Antibody variants against a Rhodopseudomonas toxin

Target toxin: MARKFRLSEQAEADLNSIWRYIASADVRAANGQIDRLTEAMDLLAEAPLAGRARPEFGAQLRSFFLRGYTIFYVVTPGGIEIARVLHERMDIDPADFS

Starting antibody Fv, with each chain numbered sequentially: VH: EVQLQESGPGLVKPSETLSLTCTVSGFSLDDDGLSWVRQPPGKGLEWLGVMLLGGKTVYNSVFKSRLTISKDNSKNQVSLKLSSVTAADTAVYYCARLFFFALVFAYWGQGTLVTVSS VL: DIVLTQSPDSLAVSLGERATINCRASESVSNGSHNDLHWFQQKPGQPPKLLIYRANIQRSGIPDRFSGSGSRTDFTLTISSLQAEDVAVYYCHQFNGGRSTFGGGTKVEIK

All structures here are predictions, and every effect on binding is computed from their interfaces rather than measured.

Round 1. Heavy F99R with light R59A and S60N is predicted to be severely damaging. In the starting design, our baseline, heavy Phe99 rests against the target's Glu12 and Asn16, light Arg59 forms a salt bridge with Glu12, and light Ser60 hydrogen-bonds to Leu7, Ser8 and Glu81. The variant cannot be placed reliably on the toxin, so no single swap can be blamed.

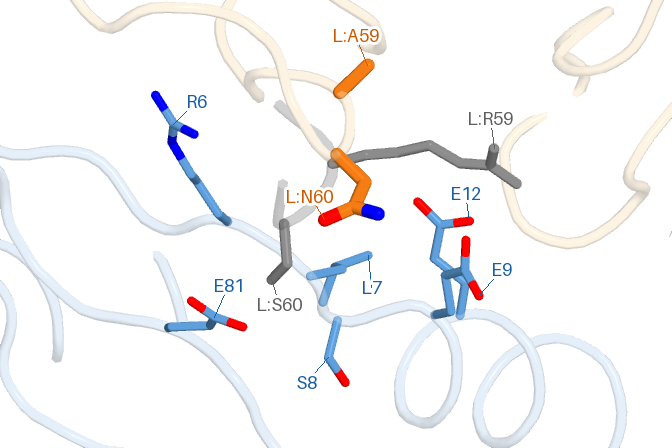
Light S60N and R59A near target Arg6, Leu7, Ser8, Glu12 and Glu81, with old side chains gray, new ones orange and target residues blue. Each close-up shows one of several predicted models, with close polar atoms joined by dashes; the discussion ignores those that don't recur across predictions.

Round 2. With heavy L53M and light H34N and R59D, the modelled interface deteriorates sharply. Heavy Leu53 only grazes the target's Trp19, while light His34 hydrogen-bonds to its Asp35. Again there is no dependable pose. Both rounds remove light Arg59, this time putting an acid where the partner of target Glu12 was, which suggests that the salt bridge matters without proving it.

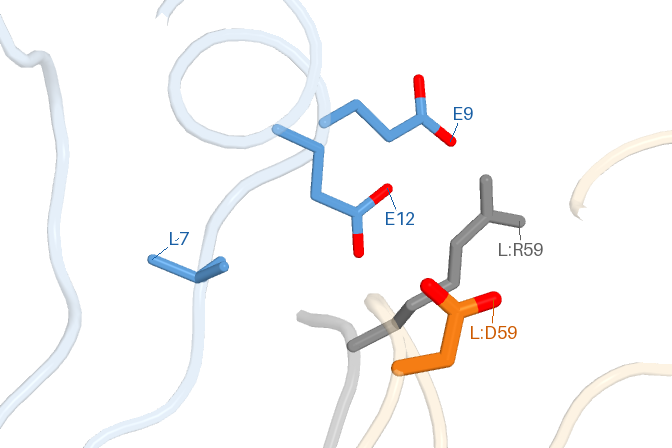
Light R59D beside target Leu7, Glu9 and Glu12.

Round 3. Heavy F100S is predicted to be harmless, and the baseline stands. Serine keeps both the backbone hydrogen bond to the target's Asn16 and the contact with Trp19. A main-chain bond needs no particular side chain, which may be why the ring is dispensable.

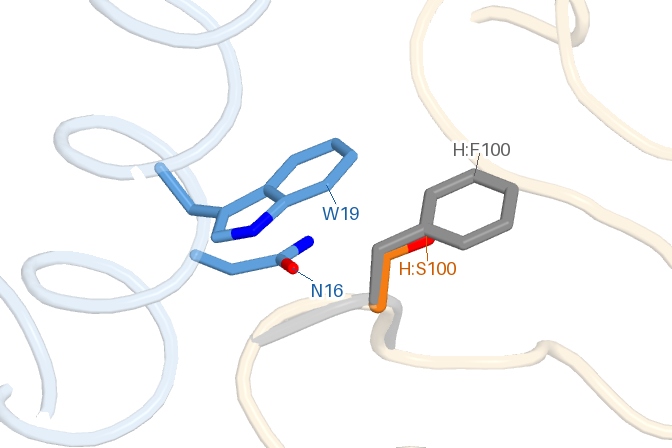
Heavy F100S with target Asn16 and Trp19.

Round 4. Heavy L53T leaves the modelled interface about as good as before and is not kept. The shorter threonine gives up leucine's glancing contact with the target's Trp19, which apparently contributes little.

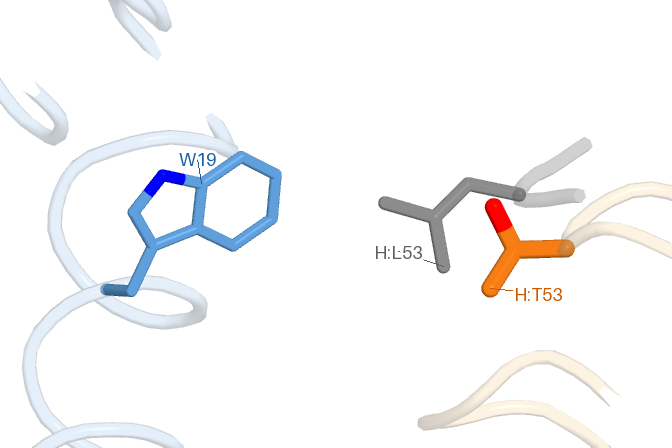
Heavy L53T near target Trp19.

Round 5. Heavy F99Y is predicted to improve binding and becomes the baseline. Tyrosine lies against the target's Glu12 and Asn16 just as phenylalanine does. Its hydroxyl may suit these polar neighbours, but no new hydrogen bond appears, so the contacts leave the gain unexplained.

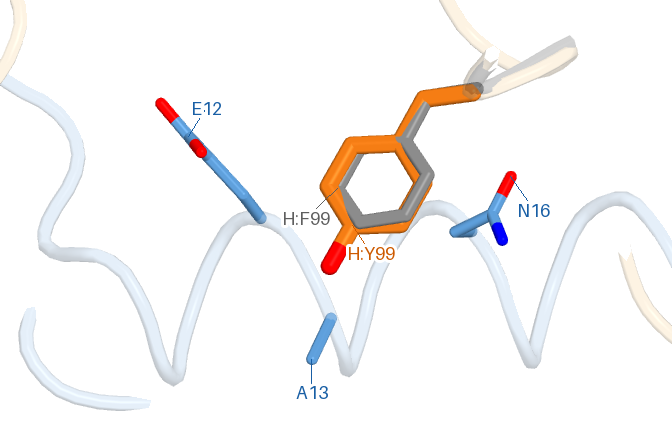
Heavy F99Y alongside target Glu12, Ala13 and Asn16.

Round 6. Heavy Y99L, F100M and F101Y together are far inferior to the baseline by the score. Heavy Leu99 still reaches the target's Asn16 but loses Glu12, and heavy Met100 keeps the old contacts. Heavy Tyr101 stays among target Glu12, Leu15, Asn16, Trp19 and Ile34, adding a backbone hydrogen bond to Asn16. Losing the ring at 99 or bringing a hydroxyl into a largely hydrophobic site could each be costly, but these effects cannot be separated.

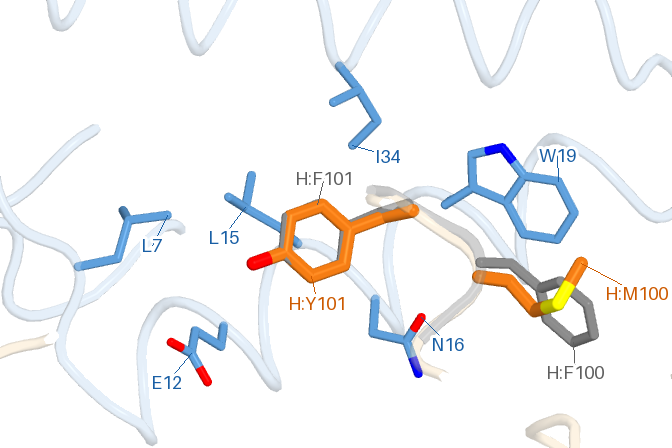
Heavy F101Y and F100M among target Leu7, Glu12, Leu15, Asn16, Trp19 and Ile34.

Round 7. Heavy F101W with light Q58L and S60I is predicted to be advantageous, and all three swaps enter the baseline. Heavy Trp101 keeps the phenylalanine's contacts, reaches the target's Leu7 and hydrogen-bonds to the backbone of Glu12, plausibly through its indole NH. The light chain trades hydrogen bonds for packing: Leu58 lies against target Arg6, and Ile60 against Arg6, Ser8 and Glu81. Elsewhere, heavy Tyr99 picks up target Ala13 and light Ile57 loses target Leu7. A better-filled site at 101 is an attractive explanation, but the credit belongs to the set.

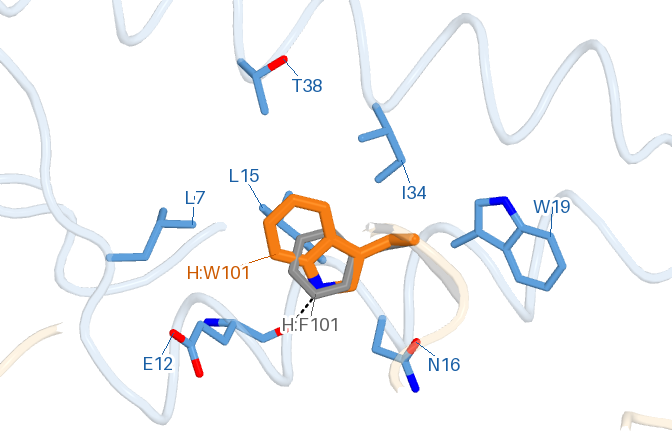
Heavy F101W surrounded by target Leu7, Glu12, Leu15, Asn16, Trp19, Ile34 and Thr38.

Round 8. The combination of heavy L34V with light N31S and I60S is predicted to impair binding greatly. Neither of the first two positions makes a lasting target contact, before or after. Light Ser60 recovers hydrogen bonds to the target's Leu7 and Glu81 in place of isoleucine's packing. Further away, heavy Asp31 loses its salt bridge to target Arg20, heavy Arg97 comes close to that same positive charge, and heavy Tyr99 slips off target Glu12 and Ala13. The spread of these changes suggests a shifted fit.

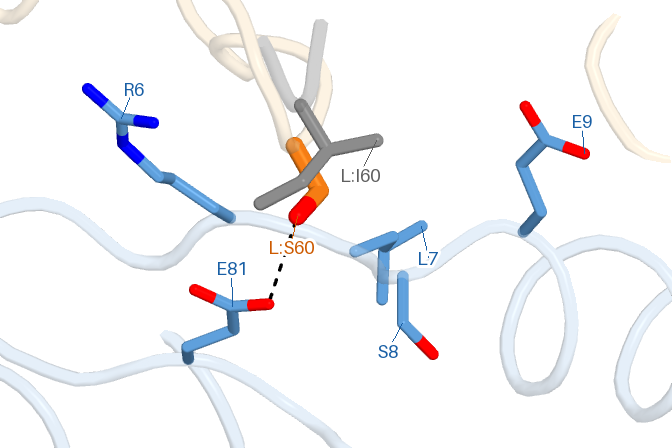
Light I60S near target Arg6, Leu7, Ser8, Glu9 and Glu81.

Round 9. Light S33A, in CDR-L1, is predicted to be tolerated, with no gain to carry forward. Alanine cannot make serine's hydrogen bond to the target's Glu39 and merely brushes it, so that bond seems to be worth little.

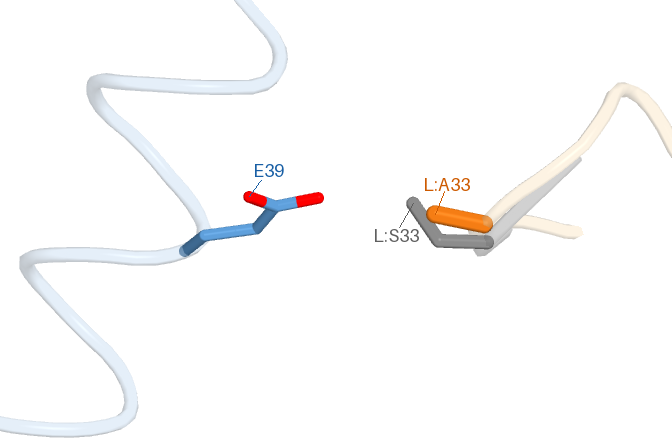
Light S33A opposite target Glu39.

Round 10. Heavy L29V and F100S with light I60S score about level with the baseline, which stays. Heavy 29 remains out of contact, heavy Ser100 keeps the target's Asn16 and Trp19, and light Ser60 only skims the surface isoleucine covers. Heavy Tyr99 loses target Ala13, and two salt bridges go, heavy Asp31 to target Arg20 and light Arg54 to target Asp35. Since I60S is accommodated here, it is unlikely to explain round 8 by itself.

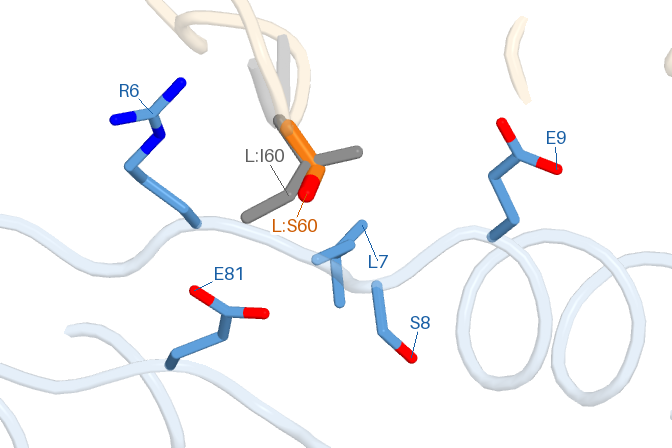
Light I60S with target Arg6, Leu7, Ser8, Glu9 and Glu81.

Round 11. Heavy Y99H and Y107I with light Y53D are predicted to be very harmful. In the baseline, heavy Tyr99 covers the target's Glu12, Ala13 and Asn16, heavy Tyr107 hydrogen-bonds to Glu9, and light Tyr53 contacts Leu7 and hydrogen-bonds to Glu12. No trustworthy complex emerges for the variant. Removing three tyrosines and adding an acid near these glutamates is a plausible cause, though the individual shares are unknown.

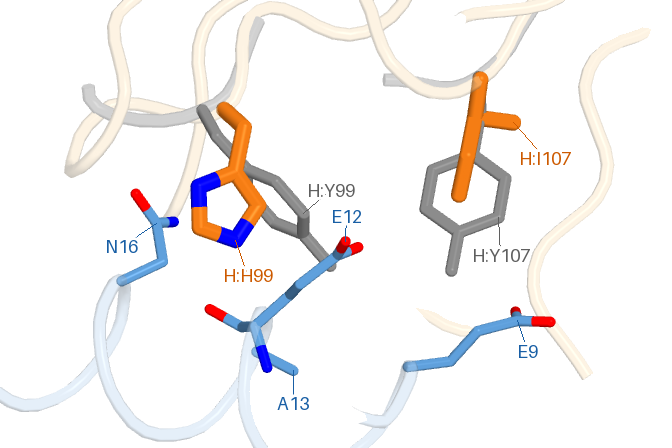
Heavy Y99H and Y107I, overlaid on the earlier design's pose, with target Glu9, Glu12, Ala13 and Asn16.

Round 12. Heavy L53F makes no appreciable difference to predicted binding and is set aside. Phenylalanine settles against the target's Trp19 and Arg20, which leucine scarcely reaches, but heavy Asp31 loses its packing against Arg20. The two changes may cancel.

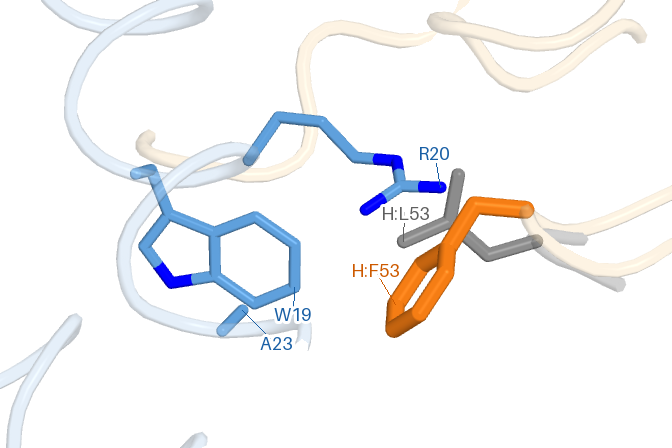
Heavy L53F near target Trp19, Arg20 and Ala23.

Round 13. On swapping light Y53W, the modelled interface deteriorates badly. Tryptophan at this framework position touches the target's Phe5 and Leu7 but gives up both tyrosine's packing and its hydrogen bond with Glu12. Heavy Phe100 also loses its backbone bond to target Asn16, heavy Tyr99 leaves Ala13, and light Ile60 moves from Arg6 to Leu7. As a lone swap, this is good evidence that tyrosine's size and hydroxyl suit the site better than a bulkier ring.

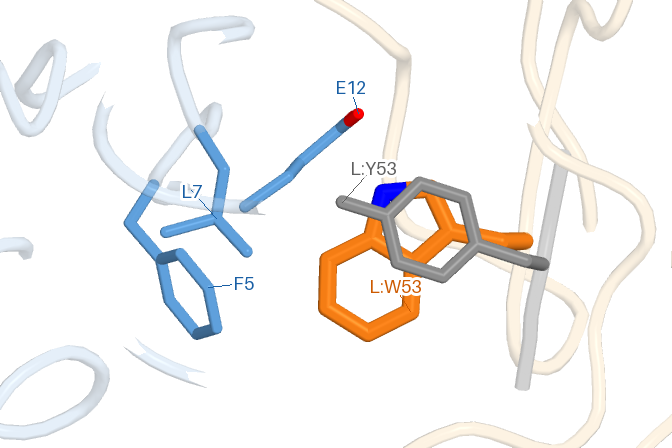
Light Y53W against target Phe5, Leu7 and Glu12.

Round 14. Heavy L53R is predicted to be neutral, leaving the baseline unchanged. Arginine lies along the target's Trp19, while heavy Tyr99 loses target Ala13. With small polar, aromatic and charged residues all accepted, this CDR-H2 position looks permissive.

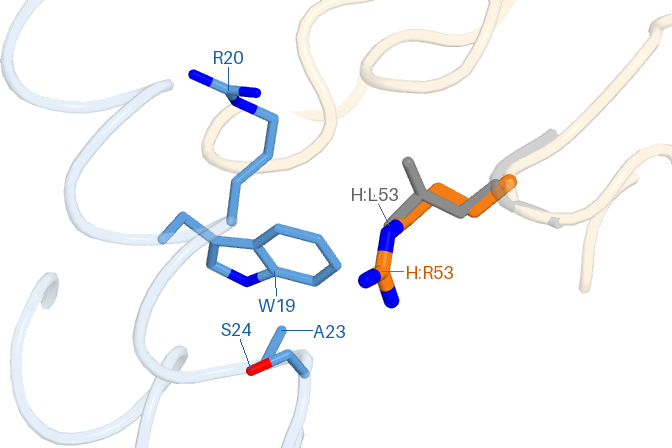
Heavy L53R near target Trp19, Arg20, Ala23 and Ser24.

Round 15. Light N56D is neither superior nor inferior by the score, and is not adopted. Asparagine just reaches the target's Lys4, whereas aspartate engages Arg3 through a salt bridge, packing and a backbone hydrogen bond. Light Ile57 also gains Arg3, but light Arg54 loses its salt bridge to target Asp35, perhaps offsetting the benefit.

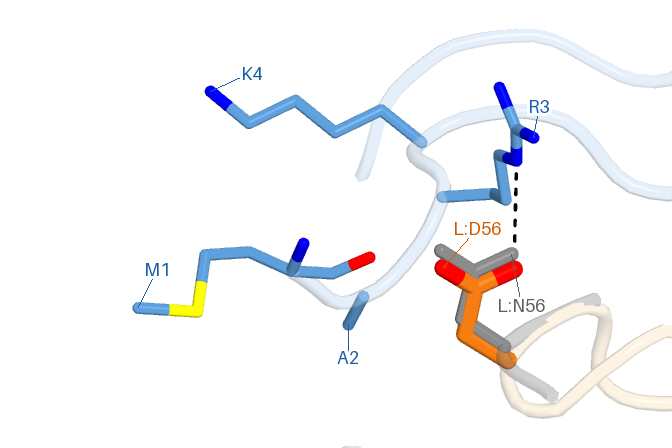
Light N56D beside target Met1, Ala2, Arg3 and Lys4.

Round 16. Heavy L29V, now on its own, is predicted to be harmless, and the baseline holds. Neither side chain at this CDR-H1 position has a persistent contact with the toxin, consistent with the lack of effect.

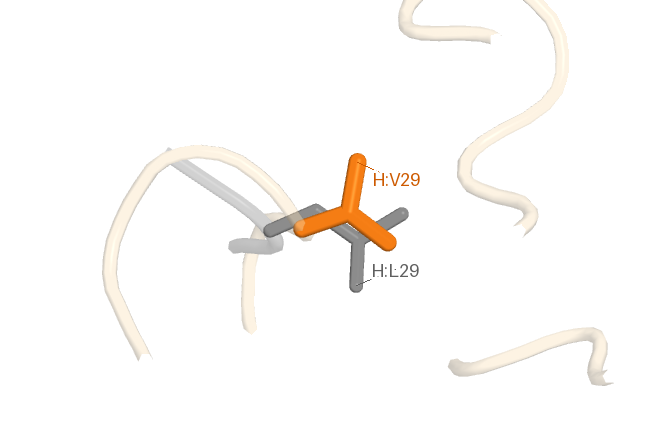
Heavy L29V, with no target residue near enough to draw.

Round 17. Light S33N has little effect on the modelled interface and is not retained. Asparagine loses serine's hydrogen bond to the target's Glu39 and finds no stable replacement. As with alanine, the bond appears optional.

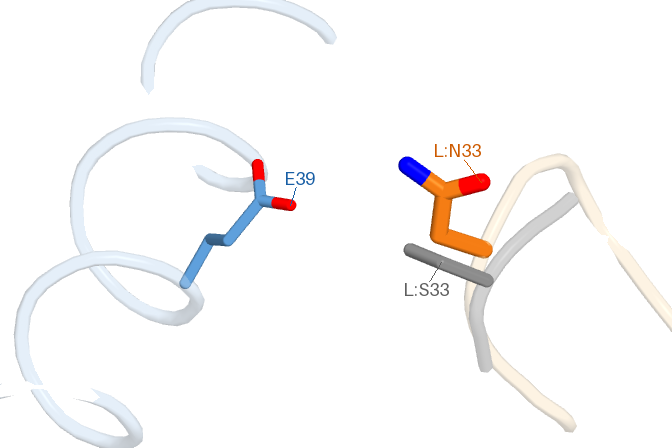
Light S33N near target Glu39.

The best design is the one from round 7, carrying heavy F99Y and F101W and light Q58L and S60I. Its interface is confidently modelled and is predicted to be far better than the starting one.

Final design: VH: EVQLQESGPGLVKPSETLSLTCTVSGFSLDDDGLSWVRQPPGKGLEWLGVMLLGGKTVYNSVFKSRLTISKDNSKNQVSLKLSSVTAADTAVYYCARLYFWALVFAYWGQGTLVTVSS VL: DIVLTQSPDSLAVSLGERATINCRASESVSNGSHNDLHWFQQKPGQPPKLLIYRANILRIGIPDRFSGSGSRTDFTLTISSLQAEDVAVYYCHQFNGGRSTFGGGTKVEIK

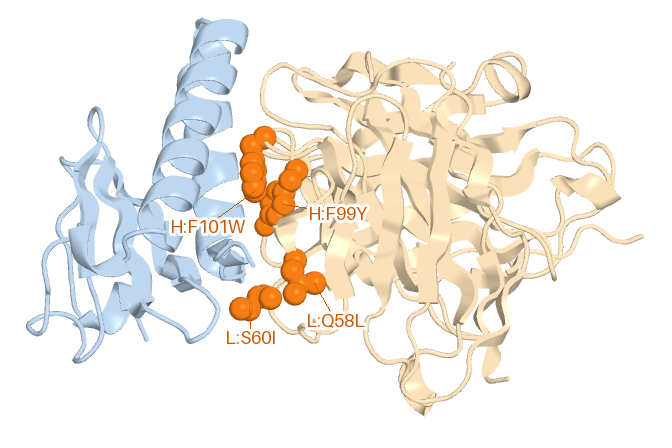
The whole final complex, with the target pale blue, the binder pale orange and side chains that differ from the start as orange spheres.

For this target, the predictions favor aromatic residues gathered around the helix bearing Glu12, Asn16 and Trp19. Tyrosine at heavy 99 and at light 53 has the clearest support from single swaps. Tryptophan at heavy 101 occupies the site formed by target Leu7, Leu15, Trp19 and Ile34, and hydrophobic residues at light 58 and 60 cover target Arg6, though these three are supported only as a group and serine can serve at 60. Light Arg59 and heavy Tyr107, the partners of target Glu12 and Glu9, are worth keeping, although neither is tested alone.

The models argue against tryptophan at light 53 and, less firmly, against acids facing target Glu12 or giving up the six-membered ring at heavy 99. Heavy 29, 53 and 100 and light 33 and 56 accept the substitutions tried, and extra contacts made from heavy 53 or light 56 bring no predicted gain.